# Editing a minibinder against a Rhizobium carboxypeptidase regulatory-like domain-containing protein

The target is a carboxypeptidase regulatory-like domain-containing protein from Rhizobium.

Target sequence: MLAGCGLPLHETVQPQASLTVRSETGTPIQGAQVRLNMRAIPSTAHAVTIVSTDTDGRASFPEVKEWHTRYPLMMHGTVEYRWTWCVSKAGYQDHDERWSVRFSEFKPYAVVTLKEGNSSGCPDTP

Starting binder sequence: MSIAELFKSIAREMAMQGKEGGEFYKMAAEFSDEEIEELARRFAEEVKKNAGDENKALNKAYDIFAEVLKKKGFSKKKAYHIVDIFEYILAHQ

This is the structural model for those sequences.
């Protein structure tokens, strides 16, 4: 393998995404903290982007791309990105997708319903 | 390639990605192949026991690995990467 030879890859580190947050009665929840977590494997890279929901209960996330030098000819020389949602709001139970489900089937455009209850908040790190 | 060889190969690639990966790889080198295979068996058991609720399975695997790390004198937070590696391996079978 050519371990010292790398190629620049233009990688999507954050997908374009939007989450709508509603109560059980269908009322939009404004001011909910929506956290988009990113993890990369094989890597230790992780990042968190936080957006509060607007009056329609919507939080929007722009696509972010980054240039990374990778080694695609090596067995594990590129990375796979994993994203998860976490939503919290005082007076509601958290919605925390701490781990990918069914091998990181992320839904970039989704609706989350929060049940009334206590919030522990989204963790800063996994 | 054995699961232990695959695990250490992935850890080595993480070391190429930066200092945190290098620290994880140094920790991974403290595990024997037998110890890694035992972690893999426990991971597979949690996935099997919690079929249909993969998040619960991975949370339980994290707790198991965190205790193993604590007993060996490492940060429990590195258990996160162990879960990610085994999930990655499982996803590519």
């Amino acid at each position: 393998m050519l371990a010292g030879c790398g190629l620049p890859l233009h990688e999507t580190v954050q997908p374009q995404a939007s989450l709508t947050v509603r109560s059980e009665t269908g009322t939009p929840i404004q001011g909910a903290q929506v956290r988009l977590n990113m993890r990369a494997i094989p890597s230790t890279a992780h990042a968190v982007t936080i957006v509060s929901t607007d009056t329609d209960g919507r939080a929007s996330f722009p696509e972010v791309k980054e240039w990374h030098t990778r080694y695609p000819l090596m067995m594990h020389g590129t990375v796979e990105y994993r994203w998860t949602w976490c939503v919290s709001k005082a007076g509601y139970q958290d919605h925390d997708e701490r781990w990918s489900v069914r091998f990181s089937e992320f839904k970039p455009y989704a609706v989350v319903t929060l049940k009334e209850g206590n919030s522990s908040g989204c963790p800063d790190t996994p | 390639m054995s699961i232990a060889e695959l695990f250490k190969s992935i850890a080595r690639e993480m070391a190429m990605q930066g200092k945190e990966g290098g620290e994880f790889y140094k920790m991974a080198a403290e595990f024997s192949d037998e110890e890694i295979e035992e972690l893999a068996r426990r991971f597979a058991e949690e996935v099997k026991k919690n079929a249909g609720d993969e998040n619960k399975a991975l949370n339980k695997a994290y707790d198991i690995f965190a205790e193993v790390l604590k007993k060996k004198g490492f940060s429990k937070k590195k258990a996160y990467h162990i879960v990610d590696i085994f999930e990655y391996i499982l996803a590519h079978q």

All structures and effects on binding described here are computed, and none has been tested by experiment.

## Contacts along the binder's helices

Variant 1. The starting binder is the first template, the design on which edits are made. Its Met16 has no steady target contact, while Glu20 rests against target Thr44 and Ala91 against target Phe103. What follows from changing methionine 16 to phenylalanine, glutamate 20 to aspartate and alanine 91 to leucine?

Result: Predicted binding is about the same, and the template stays. Phe16 reaches target Tyr71, Leu91 meets target Arg102, and the shorter Asp20 only grazes Thr44. Gains and losses may cancel.

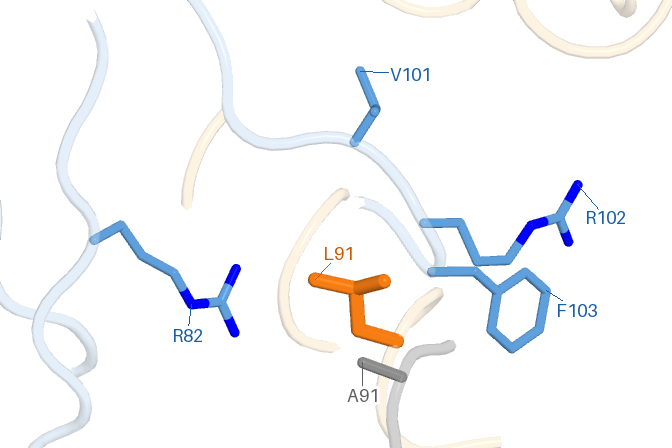
Alanine 91 to leucine, with the old side chain gray, the new one orange and target residues, including Arg102 and Phe103, blue. Dashes in these pictures mark polar contacts in a single prediction; the text counts only contacts that most of the models share.

Variant 2. Binder Gln17 touches target Ser43, Leu58 lies against target Trp99, and Lys77 has no regular partner. What is the effect of glutamine 17 to glutamate, leucine 58 to phenylalanine and lysine 77 to histidine?

Result: The modelled interaction hardly changes, so the edits are dropped. Glu17 hydrogen-bonds to Ser43 and forms a salt bridge with target Arg70, and Phe58 extends to target Val101. Binder Glu13 loses target Pro42, perhaps offsetting these additions.

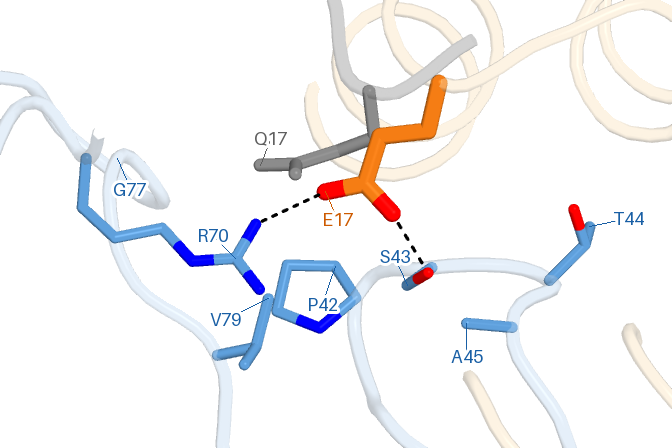
Glutamine 17 to glutamate, near target Ser43 and Arg70.

Variant 3. Binder Ile10, in helix 1, sits against target His76. How does the design respond to isoleucine 10 to glutamate?

Result: The edit is expected to hurt badly and is discarded. The binder can no longer be placed reliably on the target. A likely reason is that the His76 ring needs a nonpolar surface here, where a carboxylate would be costly to bury.

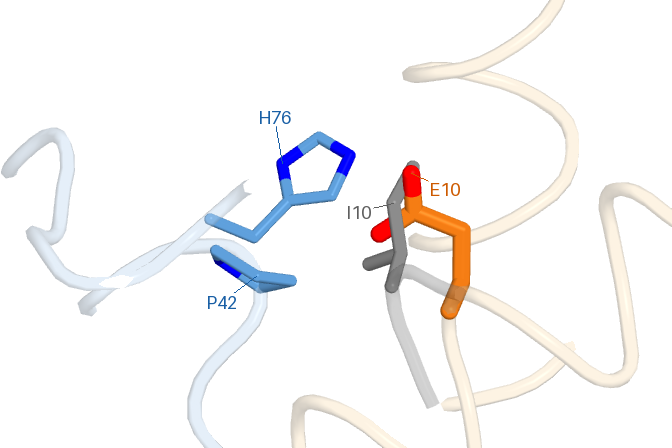
Isoleucine 10 to glutamate, with target Pro42 and His76.

## Around the target's Trp99 and Arg39

Variant 4. Binder Leu58, in helix 4, contacts target Trp99. What does leucine 58 to asparagine do?

Result: Predicted binding holds level, and the template keeps leucine. Asn58 still touches Trp99, suggesting that a polar side chain of similar size can serve here. Binder Glu87 loses its salt bridge to target Arg82.

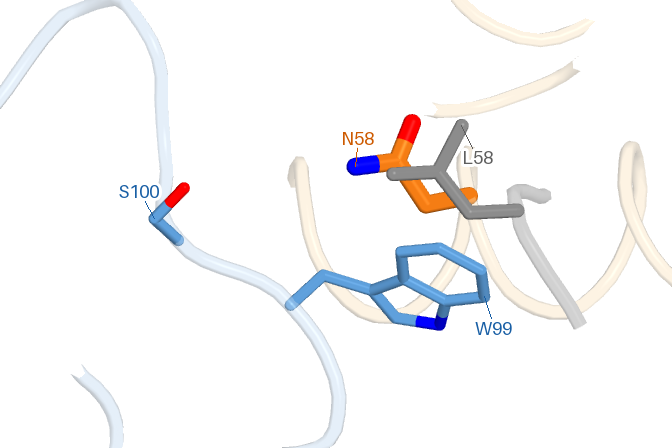
Leucine 58 to asparagine, beside target Trp99 and Ser100.

Variant 5. Binder Tyr80 hydrogen-bonds to target Arg39 and lies against it, Trp99 and Pro126. Binder Gln17 and Leu58 touch target Ser43 and Trp99 respectively. What comes of glutamine 17 to glutamate, leucine 58 to asparagine and tyrosine 80 to glutamate?

Result: The modelled interface is about as good as before, and nothing is carried forward. Glu17 hydrogen-bonds to target Ser43 and Thr44. Glu80 forms a salt bridge with Arg39 but gives up Pro126, so new polar bonds may merely compensate for lost aromatic packing.

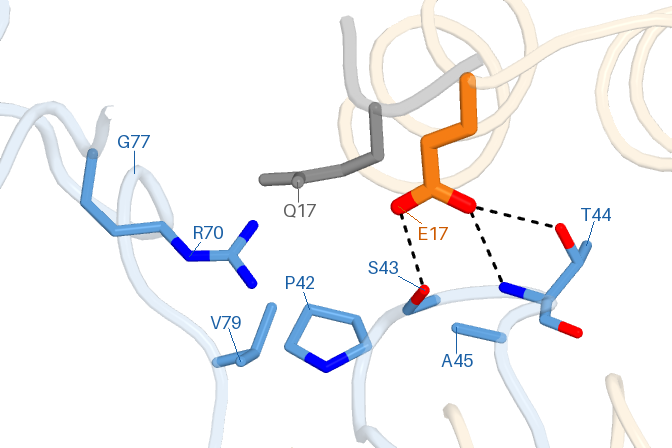
Glutamine 17 to glutamate, with target Ser43 and Thr44.

Variant 6. Binder Ser9 hydrogen-bonds to target His76, and Asn59 to target Arg98 and Trp99, while Ile3 makes no lasting contact. How do isoleucine 3 to leucine, serine 9 to arginine and asparagine 59 to arginine fare?

Result: They are predicted to destabilize the complex and are dropped. No dependable binding arrangement emerges. Long arginines may crowd sites that held small side chains, though no single edit can be blamed.

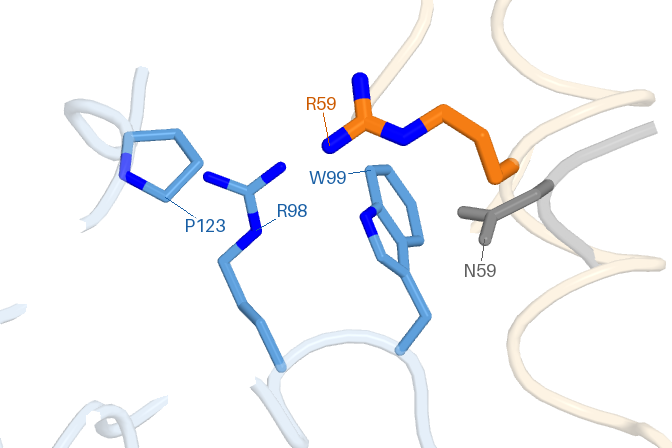
Asparagine 59 to arginine, near target Arg98 and Trp99.

Variant 7. Binder Glu54 grazes target Val101 and Arg102, Leu58 touches target Trp99, and Asp84 forms a salt bridge with target Arg39. What happens with glutamate 54 to proline, leucine 58 to arginine and aspartate 84 to lysine?

Result: Predicted binding is weaker, and the template stands. The binder's position is uncertain. Repulsion between Lys84 and Arg39 is a plausible cause, but the proline or the added arginine could also contribute.

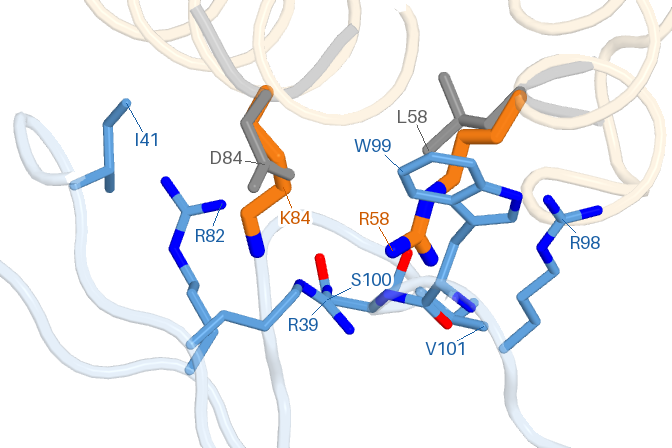
Aspartate 84 to lysine and leucine 58 to arginine, laid onto the template's pose near target Arg39 and Trp99.

Variant 8. Binder Leu58 and Tyr62 lie against target Trp99, and Asn59 hydrogen-bonds to target Arg98 and Trp99. What follows from leucine 58 to phenylalanine, asparagine 59 to lysine and tyrosine 62 to phenylalanine?

Result: The modelled interface improves, and this becomes the template. Each new side chain contacts Trp99, whose broad ring may favor the phenyl rings and lysine's hydrocarbon stem. Binder Glu13 also gains hydrogen bonds to the backbone of target His76 and Gly77. The credit belongs to the edits as a group.

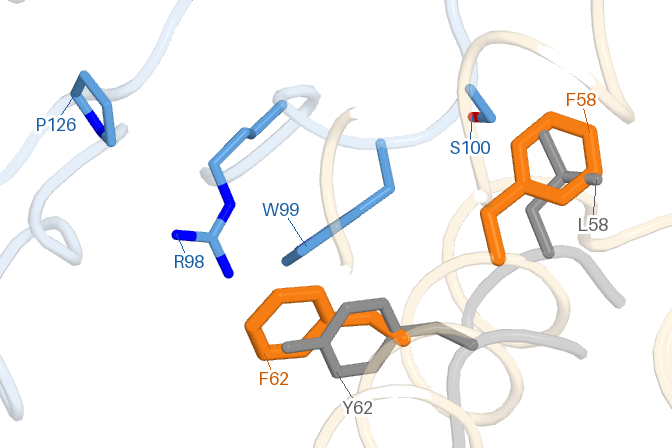
Leucine 58 to phenylalanine and tyrosine 62 to phenylalanine, around target Trp99.

Variant 9. Binder Tyr80 now hydrogen-bonds to target Arg98 and touches target Trp99, Thr125 and Pro126. What does tyrosine 80 to glutamate do alone?

Result: The modelled interaction gets weaker, so tyrosine stays. Glu80 pairs with target Arg39 and keeps Trp99 but loses the other partners. On this template, a salt bridge apparently cannot replace the ring's wider reach.

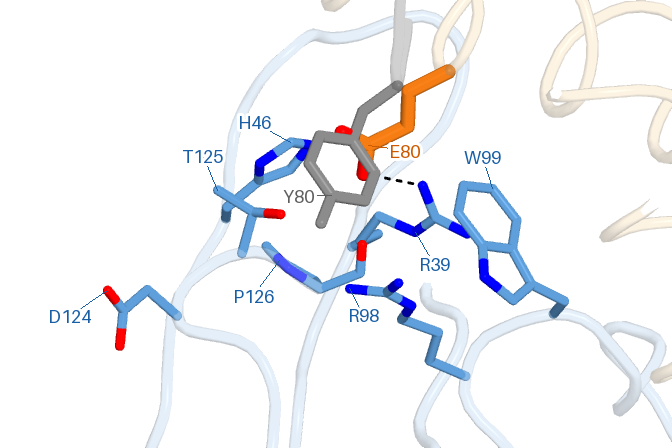
Tyrosine 80 to glutamate, among target Arg39, Trp99 and Pro126.

## The target's Pro42 to Thr44 loop and Trp99

Variant 10. Binder Gln17 hydrogen-bonds to target Arg70, Phe58 touches target Trp99 and Ser100, and His81 meets target Thr44. How do glutamine 17 to asparagine, phenylalanine 58 to leucine and histidine 81 to tyrosine fare?

Result: Together they are expected to help, and all enter the template. Asn17 hydrogen-bonds to the backbone of target Pro42 while touching Arg70. Leu58 keeps Trp99 and Tyr81 keeps Thr44. The shorter amide may fit the loop better, though its effect is not isolated.

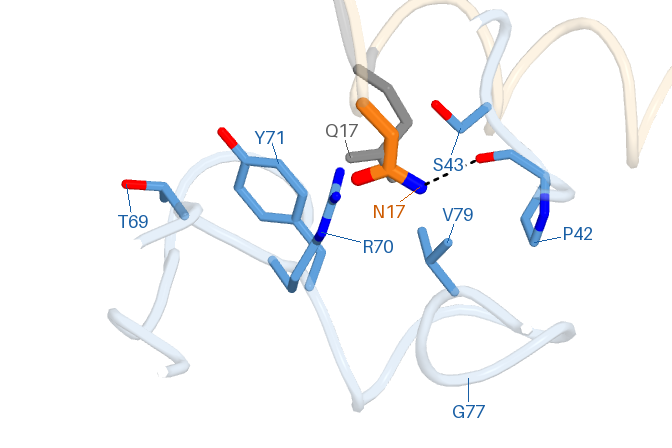
Glutamine 17 to asparagine, near target Pro42 and Arg70.

Variant 11. Binder Asn17 bonds to the backbone of target Pro42, Lys59 now only brushes target Trp99, and Tyr81 touches target Thr44. What comes of asparagine 17 to glutamate, lysine 59 to asparagine and tyrosine 81 to histidine?

Result: Predicted binding is much weaker, and the template is retained. Glu17 forms a salt bridge with target Arg70, and Asn59 hydrogen-bonds to target Arg98 and Trp99. However, the Pro42 bond disappears, and binder Glu13 leaves target Pro42 and Met74. The seating of helix 1 may matter more than the added polar bonds.

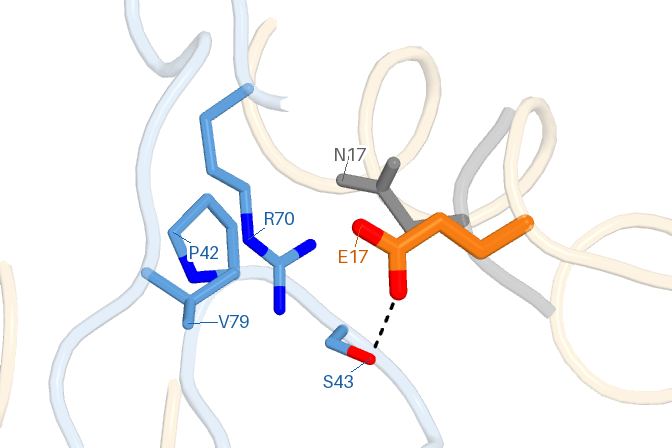
Asparagine 17 to glutamate near target Pro42, Ser43 and Arg70, with the old binder laid onto the new pose.

Variant 12. Binder Leu58 rests against target Trp99. What does leucine 58 to asparagine do on the present template?

Result: The edit is predicted to stabilize the complex and is kept. Asn58 still touches Trp99 and hydrogen-bonds to its backbone, while binder Glu54 bonds to the backbone of target Val101. Neither bond appears with the same edit in variant 4, so the benefit probably depends on the intervening edits.

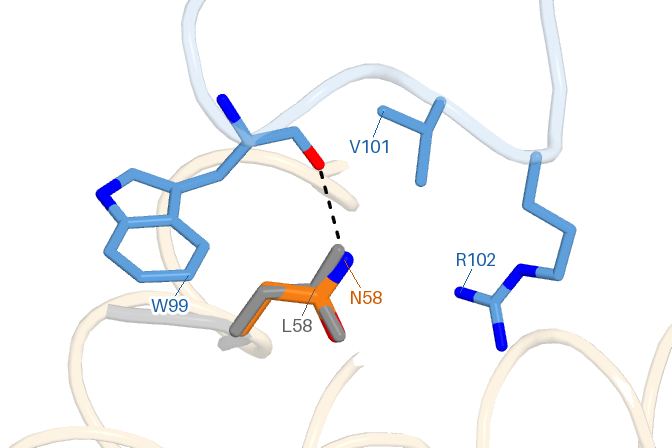
Leucine 58 to asparagine, with target Trp99 and Val101.

## The target's His76 and Thr44 loops

Variant 13. Binder Tyr88 touches target Ile41, His76 and Glu80 and hydrogen-bonds to the His76 backbone. What is the effect of tyrosine 88 to tryptophan?

Result: The modelled interface deteriorates, and tyrosine remains. Trp88 keeps Ile41 and His76 but loses Glu80 and the hydrogen bond, suggesting that tyrosine's hydroxyl is worth more here than a larger ring.

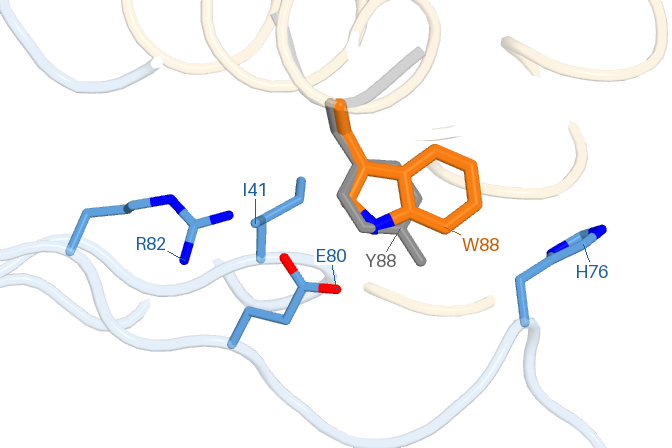
Tyrosine 88 to tryptophan, among target Ile41, His76 and Glu80.

Variant 14. Binder Tyr81 lies against target Thr44 and hydrogen-bonds to its backbone. How does tyrosine 81 to histidine fare alone?

Result: Predicted binding is stronger, giving a new template. His81 touches Thr44 without the bond. Binder Asn17 gains target Val79 and now bonds to target Arg70 through its own backbone, so the smaller ring may let helix 1 settle. This suggests that the loss in variant 11 involves its other edits.

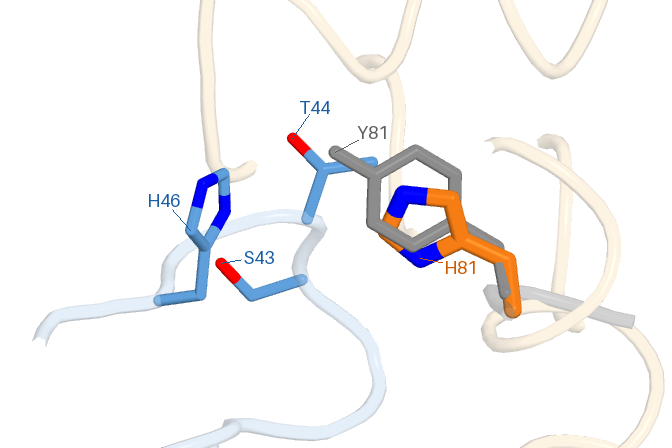
Tyrosine 81 to histidine, beside target Thr44 and His46.

Variant 15. Binder Met1 nestles against target Met75. What happens with methionine 1 to arginine?

Result: The modelled interaction gets far weaker, and methionine stays. Arg1 scarcely reaches Met75, and binder Glu13 loses target Met74 and its bonds to the backbone of target Met75 and His76. The nonpolar methionine pair probably helps hold this loop against helix 1.

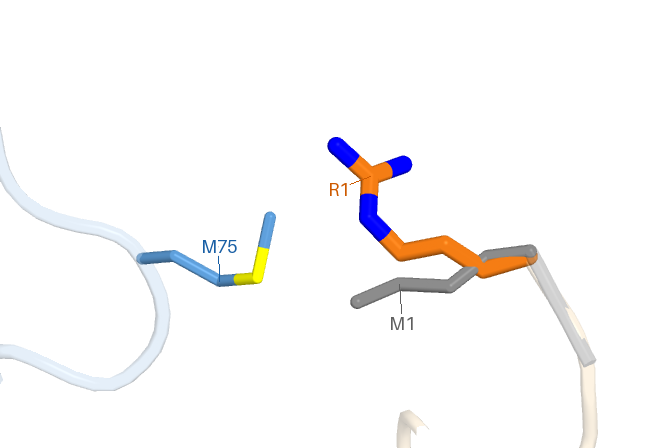
Methionine 1 to arginine, next to target Met75.

Variant 16. Binder Ile10, Lys59 and His81 touch target His76, Trp99 and Thr44 respectively. What follows from isoleucine 10 to threonine, lysine 59 to isoleucine and histidine 81 to threonine?

Result: The set is expected to hurt greatly and is dropped. The complex cannot be modelled with confidence. Losing nonpolar bulk at position 10 would fit variant 3, although all the new residues are beta-branched and may strain their helices.

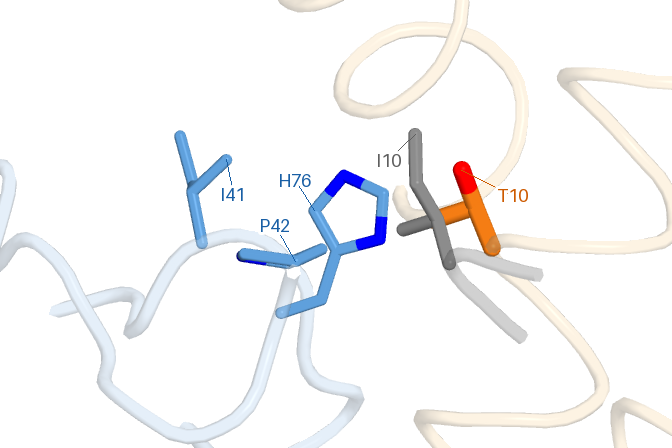
Isoleucine 10 to threonine, with target Pro42 and His76.

## Binder helix 5 and its neighbors

Variant 17. Binder Asp84 and Glu87 form salt bridges with target Arg39 and Arg102 respectively, and Ile85 skims target Ile41. How do aspartate 84 to serine, isoleucine 85 to alanine and glutamate 87 to alanine fare?

Result: They are predicted to destabilize the complex severely, so the template stands. No reliable placement is found. Removing the acids that face the target's arginines is a likely cause, though Ile85 may also support the binder's fold.

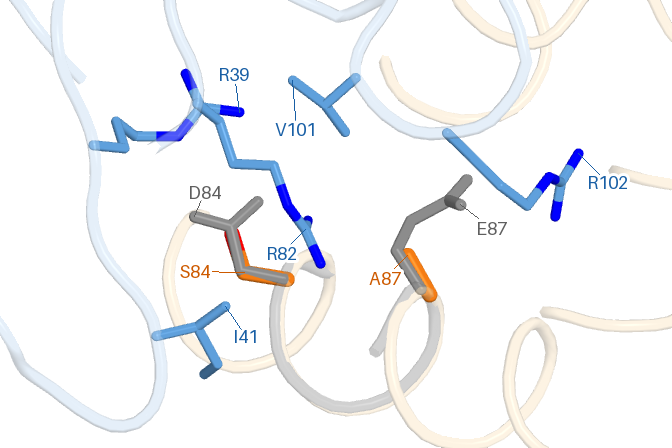
Aspartate 84 to serine and glutamate 87 to alanine, laid onto the template's pose near target Arg39 and Arg102.

Variant 18. Binder His81 contacts target Thr44. What does histidine 81 to phenylalanine do?

Result: The modelled interface deteriorates sharply, and histidine is retained. Phe81 still touches Thr44, so the local contact does not explain the drop. Binder Met1 loses target Met75, and Glu13 loses target Met74 and Met75, hinting that the larger ring shifts the binder.

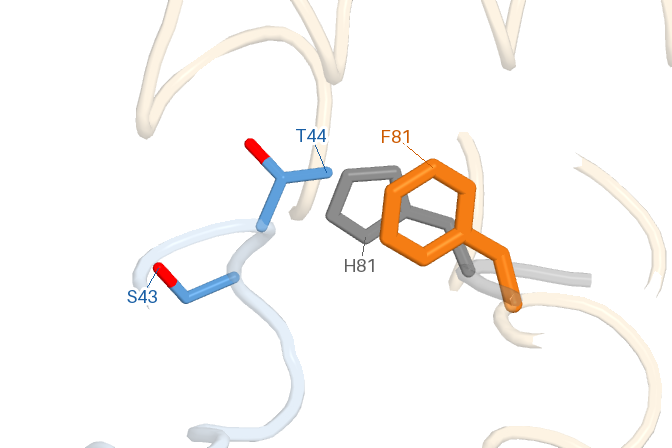
Histidine 81 to phenylalanine, beside target Ser43 and Thr44.

Variant 19. Binder Asn55 hydrogen-bonds to the backbone of target Asp96, Trp99 and Ser100. Binder Asp84 pairs with target Arg39, and Tyr88 touches target Ile41, His76 and Glu80. What comes of asparagine 55 to glutamine, aspartate 84 to valine and tyrosine 88 to aspartate?

Result: Predicted binding is far weaker, and the edits are discarded. The new contacts cannot be read reliably. Any edit could contribute: Gln55 may overreach, Val84 cannot form a salt bridge, and Asp88 may repel target Glu80.

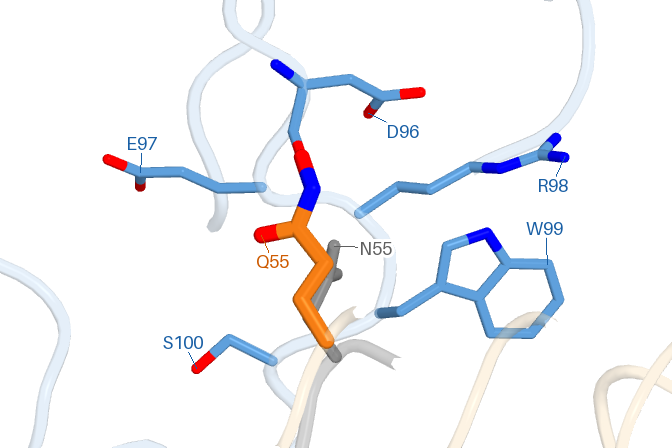
Asparagine 55 to glutamine, near target Asp96, Trp99 and Ser100.

## The whole interface

The best design is variant 14, whose predicted binding is much stronger than the starting binder's. It carries glutamine 17 to asparagine, leucine 58 to asparagine, asparagine 59 to lysine and tyrosine 62 to phenylalanine.

Final binder sequence: MSIAELFKSIAREMAMNGKEGGEFYKMAAEFSDEEIEELARRFAEEVKKNAGDENKANKKAFDIFAEVLKKKGFSKKKAYHIVDIFEYILAHQ

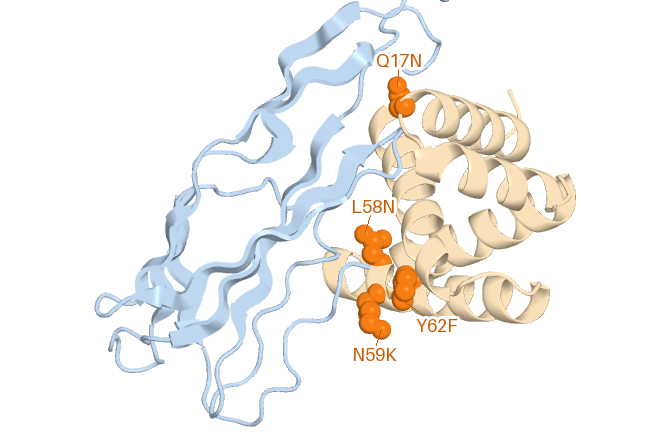
The final complex, with the target pale blue, the binder pale orange and side chains that differ from the start as orange spheres.

The predictions favor a binder that surrounds target Trp99 and offers short amides to exposed loop backbone. Binder Lys59, Phe62, Tyr80 and Val83 supply the packing, while Asn55 and Asn58 bond to the Trp99 loop and Asn17 to target Pro42. Of the retained edits, only Asn58 is tested alone, and its benefit depends on context.

At target Met75 and His76, the predictions favor nonpolar binder Met1 and Ile10, a tyrosine at 88, and Glu13 positioned to reach the loop's backbone. They also favor acids at binder positions 84 and 87, facing target Arg39 and Arg102, though that evidence comes from combined edits. Against target Thr44, histidine is preferred at binder position 81.

They argue against charge at binder positions 1 and 10, larger rings at 81 and 88, and trading Tyr80 for an acid. An added salt bridge is no assurance of stronger predicted binding, especially when packing or backbone hydrogen bonds are lost with it.